User: I have a 125-residue nanobody designed against an Spx/MgsR family RNA polymerase-binding regulatory protein from Carnobacteriaceae. How does it sit on the target?

Target: MQVYTHPTCSTCKRALKWLDTHHIAYQSVDIRQQAPSSEFFIQQVEKGVPLTKMMNTSGQLYRELGLKEKVKDMTHEQIAHLLSTEGMLVKRPVMICGDRVSFGANETILEEVWLT

Starting nanobody: EVQLQASGGGFVQPGGSLRLSCAASGYTDYIVPIGWFRQAPGKEREFVSAILWILDDITYYADSVKGRFTISRDNSKNTVYLQMNSLRAEDTATYYCAPFNISTRRVPRNLADYWGQGTQVTVSS

The two are predicted to dock like this:
């Protein structure tokens, strides 16, 4: 499993503790240095994942760039490229193992994706 | 993939002006921040300026160039420009354009190979 996080993210710390509690091995990637590719985000959209589940809509950078209003007029390709270059706009953590993917630290979602 | 090619360098006297161009292939409407970086001999690359357009332009400048340099874009030509005015000897460097990470003010690690050859700017009396 690969997990995209960053060191000061409290939500990420909770999710990593959840993985440790369930004995799931993982490798961390600092999302500020390397975000998932634009192709990855496009694939999630093609699978029906809503943009709001992939974007950090509560983050300061999201507000600073005015994305709440702007995303309505952006293409999926434009959003995917932005997320791939600005990892702080991505909802954290991102957990990836093969075709299994989760965004954020909601335990119900984590259980559904990783324990079933 | 992003392909970025910098051009427009040359020789100028102190106080002179140059306009650099960064041609981006295949990304006419892309929301990828594009930055200018420079490297003088024996020094590390440093951030100069960046532009991001999310339906409107958002610009960034290093303190050393604020008020002298202006970054802009032309969507019809898929090109980013750096207008450099009031040039000084310390502006002498090879200038590169590359994708830009707003949070770190650096090129994303997995995109470092997109720097291209750069363009030489020499400011000398």
């Amino acid at each position: 499993m690969q997990v995209y996080t960053h060191p000061t993210c409290s939500t990420c710390k909770r999710a990593l503790k959840w993985l440790d509690t369930h004995h799931i091995a993982y490798q961390s990637v600092d999302i500020r240095q390397q975000a998932p590719s634009s192709e990855f985000f496009i694939q999630q959209v093609e699978k029906g994942v809503p943009l709001t589940k992939m974007m950090n809509t509560s983050g300061q950078l999201y507000r600073e760039l005015g994305l709440k209003e702007k995303v309505k007029d952006m293409t999926h390709e434009q959003i995917a490229h932005l997320l791939s270059t600005e990892g702080m706009l991505v909802k954290r953590p991102v957990m990836i193992c093969g075709d299994r993917v989760s965004f954020g630290a909601n335990e119900t979602i984590l259980e559904e994706v990783w324990l079933t | 993939e992003v392909q970025l090619q910098a051009s427009g360098g040359g020789f100028v006297q102190p106080g002179g002006s140059l306009r650099l161009s960064c041609a981006a292939s295949g990304y006419t409407d892309y929301i990828v921040p594009i930055g200018w970086f420079r490297q003088a001999p024996g020094k590390e690359r440093e951030f100069v300026s960046a532009i991001l357009w999310i339906l409107d332009d958002i610009t960034y400048y290093a303190d050393s160039v604020k008020g002298r340099f202006t970054i802009s874009r032309d969507n019809s030509k898929n090109t980013v420009y750096l207008q450099m005015n009031s040039l000084r000897a310390e502006d002498t460097a090879t200038y590169y354009c590359a994708p830009f990470n707003i949070s770190t003010r650096r090129v994303p690690r997995n995109l470092a190979d997109y720097w291209g050859q750069g363009t030489q700017v020499t400011v000398s009396s």

Model: It has no reliably predicted position on the target, so there are no contacts to describe. All structures and binding effects here are computed rather than measured, and may be mistaken. Numbering runs sequentially along each chain, without an antibody scheme. Every variant is compared with the parent sequence, meaning the best design up to that point.

User: After mutating I to M at position 31 and I to V at position 58, does binding go down?

Model: No, it is predicted to stay about level. These are mild hydrophobic exchanges in the binder's CDR1 and CDR2. The nanobody's placement is uncertain with or without them, and the parent sequence stays.

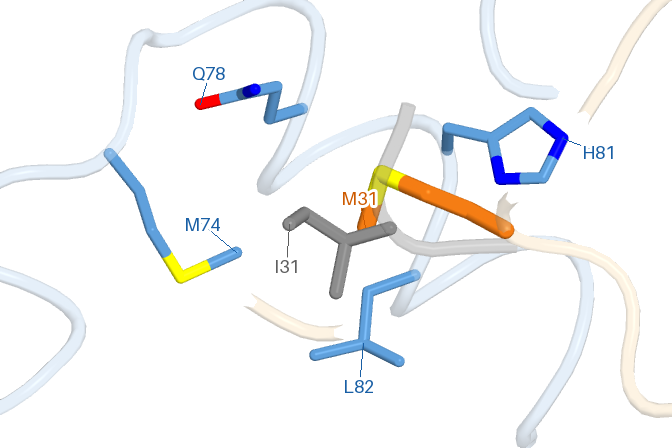
I to M at position 31 near target M74, Q78, H81 and L82, with the old side chain gray, the new one orange and target residues blue. Throughout, dashed lines are the polar contacts of just the one model drawn; a bond that most other predictions lack is treated as absent in the text.

User: Give a verdict on N to R at position 101: tighter, looser or the same?

Model: About the same, by prediction. A small amide in CDR3 becomes a long, positive side chain, but neither version settles on the target.

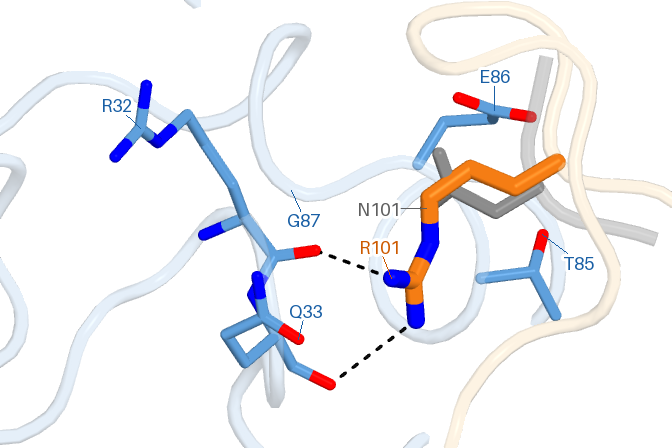
N to R at position 101, with target R32, Q33, T85, E86 and G87.

User: Does Y to Q at position 30 strengthen the binder's hold?

Model: No, modelled binding stays roughly where it is. The new Q30, in CDR1, lies against the target's H81 and hydrogen-bonds to it, whereas Y30 has no dependable placement. An amide suits a histidine partner, but the contact brings no clear gain and the mutation is not kept.

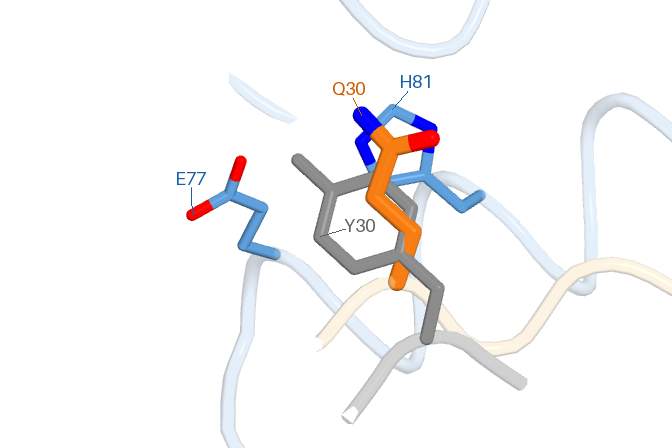
Y to Q at position 30, with target E77 and H81.

User: What's the verdict on I to N at position 31?

Model: Neutral, with predicted binding essentially unchanged. Making this CDR1 residue polar leaves the pose as unresolved as methionine does.

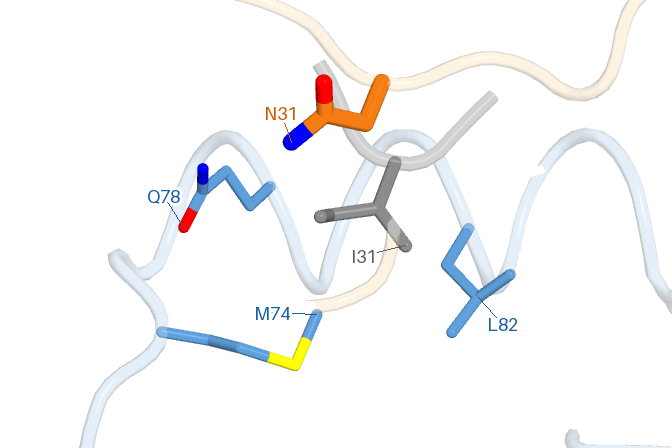
I to N at position 31, with target M74, Q78 and L82.

User: Could Y to R at position 30 boost binding?

Model: No, it is expected to stay level. Trading the aromatic ring for a flexible, positive side chain yields no contacts that can be trusted.

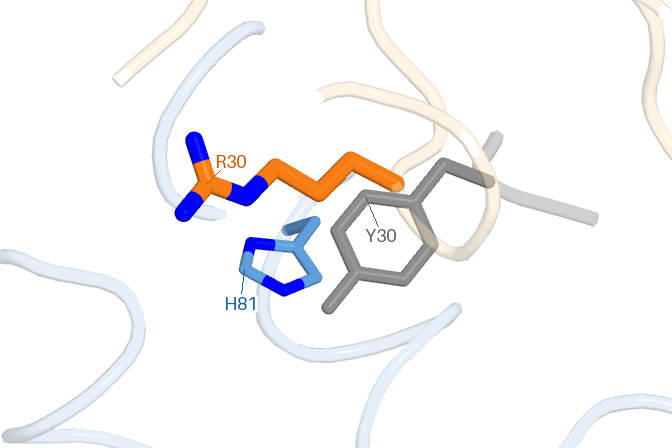
Y to R at position 30, with target H81.

User: Is Y to S at position 30 a help, a hindrance or neither?

Model: Neither, really, in the prediction. Serine offers a hydroxyl with much less bulk, and the binder still finds no definite position.

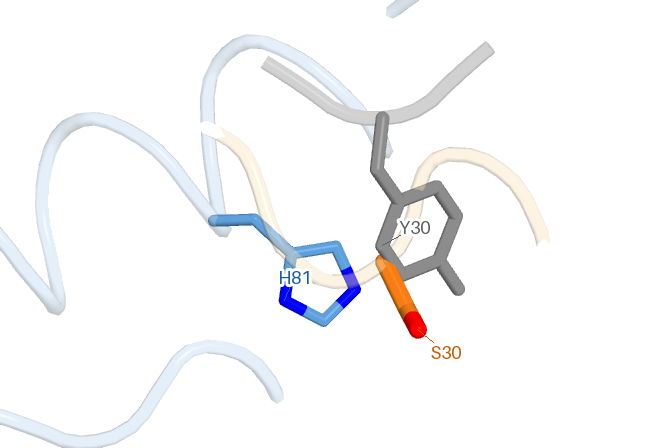
Y to S at position 30 near target H81, with the old binder laid onto the new pose.

User: With Y to T at position 30, does binding drop?

Model: No, computed binding is about level, and the pose remains uncertain. Ties between such poorly placed designs say little about what a position needs. The starting design is still the parent sequence.

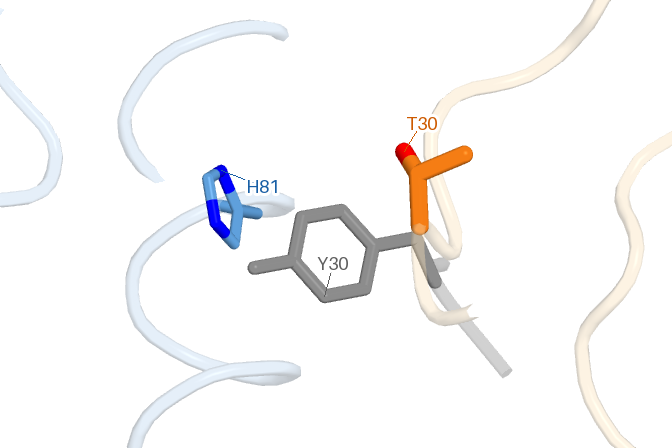
Y to T at position 30, with target H81.

User: Tighter, looser or the same for R to L at position 109?

Model: Tighter, as predicted. The binder now takes a defined position, with L109 in CDR3 resting against Q33 in a target loop and the two backbones sharing a hydrogen bond. Arginine could make that backbone bond too, so the gain may come from leucine fitting better against Q33, or from removing a positive charge near the target's R32. This variant becomes the parent sequence.

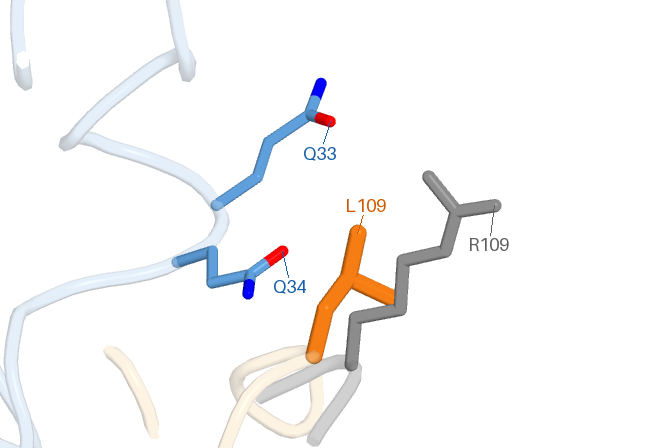
R to L at position 109, with target Q33 and Q34.

User: Do S to R at position 103 and T to F at position 104 together strengthen the hold?

Model: No, predicted binding gets much weaker. In the parent's CDR3, S103 hydrogen-bonds to the target's E86 through both backbone and side chain, while T104 leans on the target's R32. With both mutations, the defined pose is lost. Arginine could in principle pair with glutamate, but two bulky residues may be too much where small ones fit closely. Neither can be blamed alone, and both are dropped.

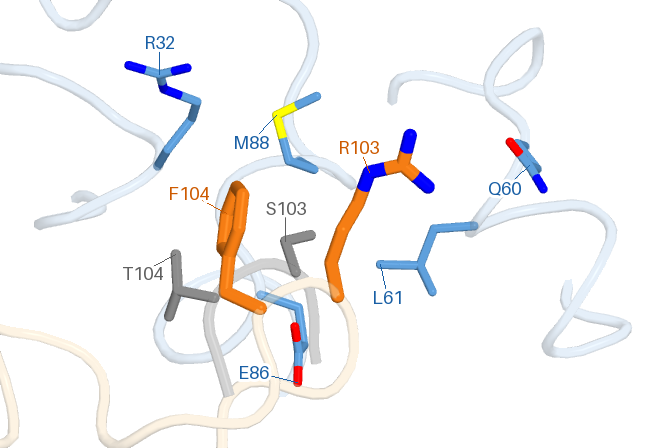
S to R at position 103 and T to F at position 104, with target R32, Q60, L61, E86 and M88.

User: How about P to E at position 99?

Model: Unfavourable, with weaker modelled binding and an uncertain pose. P99, near the start of CDR3, has no consistent contact with the target, so lost contacts don't explain this. Proline's rigid ring may help shape the loop, or the new charge may be poorly accommodated. P99 stays.

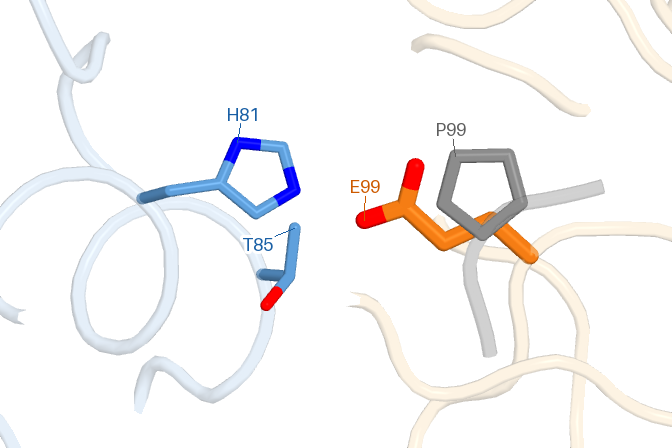
P to E at position 99, with target H81 and T85.

User: Could N to H at position 101, along with N to L at position 110, boost binding?

Model: No, the pair is expected to reduce it. Both asparagines are in CDR3. In the parent, N101 hydrogen-bonds to the target backbone at R32 and T85. N110 nestles against target Q34 and A35, bonding to the backbone of A35 and to both backbone and side chain of S84.

The variant no longer docks convincingly. Leucine's side chain cannot hydrogen-bond, and histidine has a different shape, so disruption of this network is a plausible cause, though each mutation's share is unknown. The asparagines are retained.

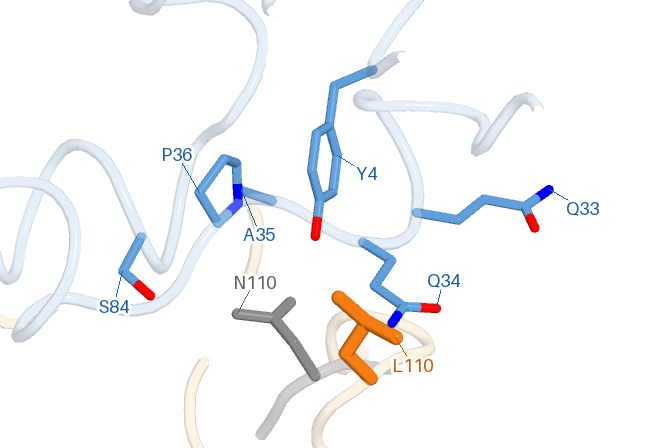
N to L at position 110 near target Y4, Q33, Q34, A35, P36 and S84, with the variant laid onto the earlier design's pose.

User: Would you call I to S at position 102 a help, a hindrance or neither?

Model: Neither, according to the prediction. I102 in CDR3 touches the target's helical L61 and L65, and its backbone hydrogen-bonds to target E86. Serine gives up the leucine contacts, keeps the backbone bond and adds a side-chain bond to E86. The binder's V32 also loses touch with target T85. The new polar bond may offset the lost packing, and the parent sequence stays as it is.

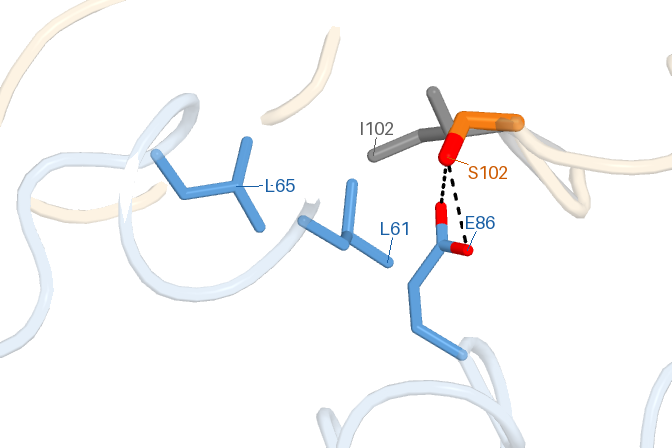
I to S at position 102, with target L61, L65 and E86.

User: After Y to H at position 27 and I to R at position 58, does binding go down?

Model: No, it is predicted to go up instead. In CDR1, Y27 only grazes the target's H81, and H27 has no lasting contact. In CDR2, I58 just brushes target L65, whereas R58 hydrogen-bonds to the backbone of target E64, a good use of arginine's reach.

Elsewhere, the binder's Y30 comes to rest on H81, and its L55 gains contact with target L82 and a backbone hydrogen bond to target K70. This broader seating may explain the gain, but it cannot be credited to either mutation alone. Both enter the parent sequence.

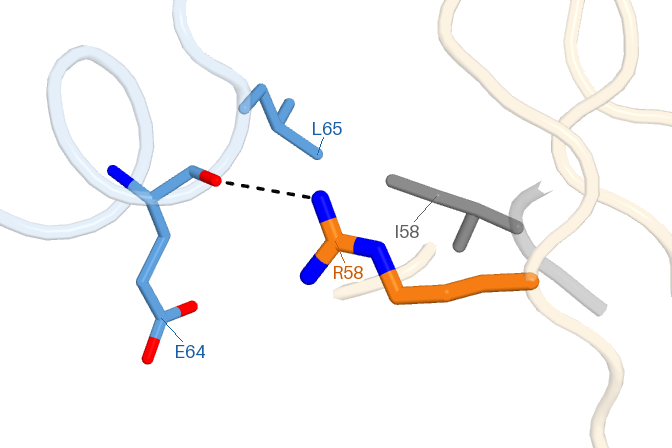
I to R at position 58, with target E64 and L65.

User: What is your call on I to V at position 31: tighter, looser or the same?

Model: Tighter, in the model. Both residues make only glancing contact with the target's Q78, so the contacts don't account for it. The smaller branched side chain may let CDR1 settle more easily. Methionine and asparagine are neutral here, but in the unsettled starting design, so they are not direct comparisons. V31 is carried forward.

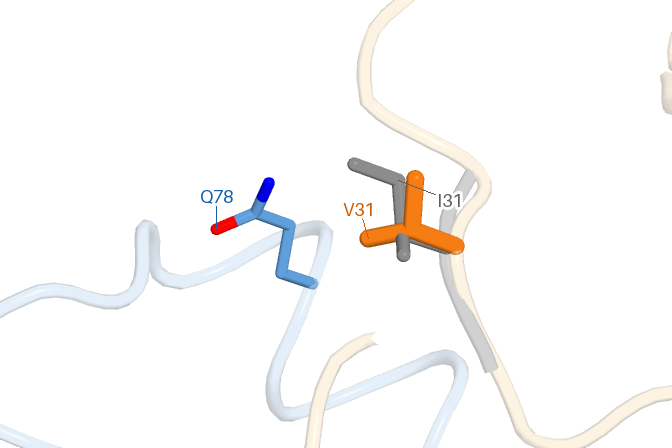
I to V at position 31, with target Q78.

User: Does the pair Y to E at position 30 and I to L at position 102 strengthen the hold?

Model: No, computed binding is far weaker. The binder's Y30 lies against target H81, while E30 merely skims target Q78. L102 keeps the backbone bond to target E86 but loses isoleucine's contact with L65. Other changes look helpful: the binder's E1 bonds to H81, its V31 presses closer to Q78, and its D29 no longer sits near the like-charged target E77. They evidently don't compensate.

Losing packing at both sites may be the cause, though the two mutations are not separated. Position 102 tolerates serine in an earlier parent, and the neutral changes at 30 all precede a settled parent pose. Neither mutation is kept.

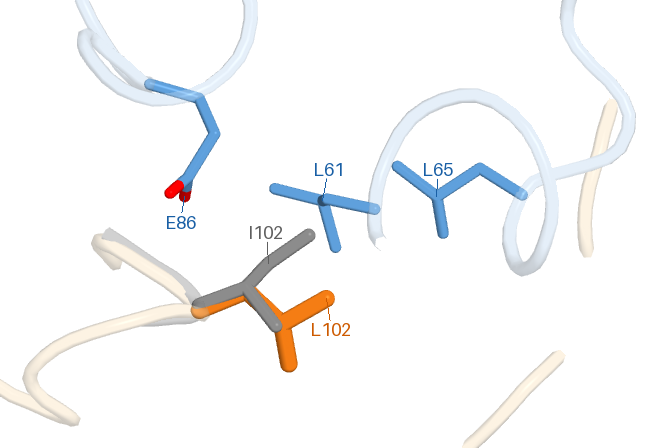
I to L at position 102, with target L61, L65 and E86.

User: And the verdict on L to G at position 55?

Model: Very unfavourable, with much weaker predicted binding. L55 in CDR2 sits against the target's helical L65 and L82, and its backbone hydrogen-bonds to target K70. With glycine, the binder has no reliable placement. Removing the side chain probably takes away a hydrophobic anchor, and may also loosen the loop. L55 stays.

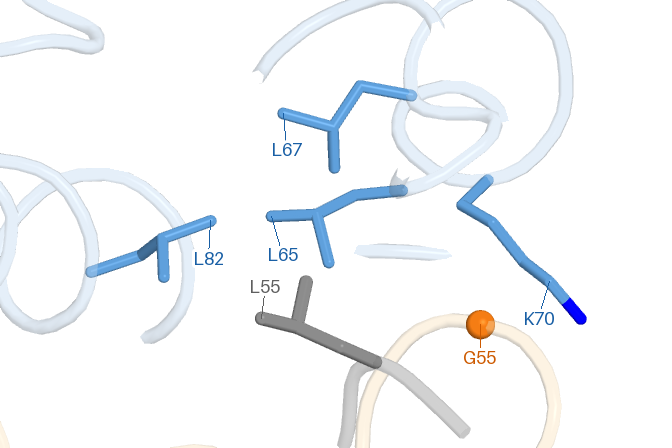
L to G at position 55, with target L65, L67, K70 and L82.

User: Which design comes out best overall, and what does this target want from a binder?

Model: The best carries Y to H at position 27, I to V at position 31, I to R at position 58 and R to L at position 109. Its predicted binding is far better than that of the starting design, although the modelled interface is only moderately certain.

Final nanobody: EVQLQASGGGFVQPGGSLRLSCAASGHTDYVVPIGWFRQAPGKEREFVSAILWILDDRTYYADSVKGRFTISRDNSKNTVYLQMNSLRAEDTATYYCAPFNISTRRVPLNLADYWGQGTQVTVSS

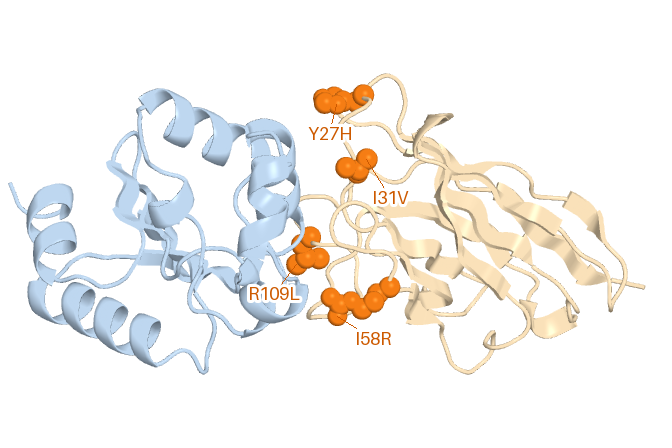
The whole final complex, with the target pale blue, the binder pale orange and side chains that differ from the start as orange spheres.

The predictions favor a CDR3 that combines packing with well-placed hydrogen bonds. Leucine at binder position 109 suits the target's Q33 and Q34. Asparagine at 101 reaches the target backbone at T85, and asparagine at 110 bonds to target A35 and S84. The compact S103 and T104 meet target E86 and R32, while the binder's P108 and L111 flank target T85. Position 102 bonds to E86 through its backbone, and accepts either isoleucine or, in an earlier parent, serine.

On the target's helices, the predictions favor hydrophobic cover, above all the binder's L55 against L65 and L82. The binder's Y30 and V32 lie against target H81, with I54 on nearby target M74. Valine is preferred to isoleucine at binder position 31. H27 and R58 help as a pair, though neither is among the final model's main contacts. The binder's D29 remains close to target E77, a possible repulsion that no variant tests alone.

The changes to avoid, by these predictions, are glycine at 55, glutamate in place of P99 and a return to arginine at 109. Three pairs also fare poorly: bulky residues at 103 and 104, histidine at 101 with leucine at 110, and glutamate at 30 with leucine at 102.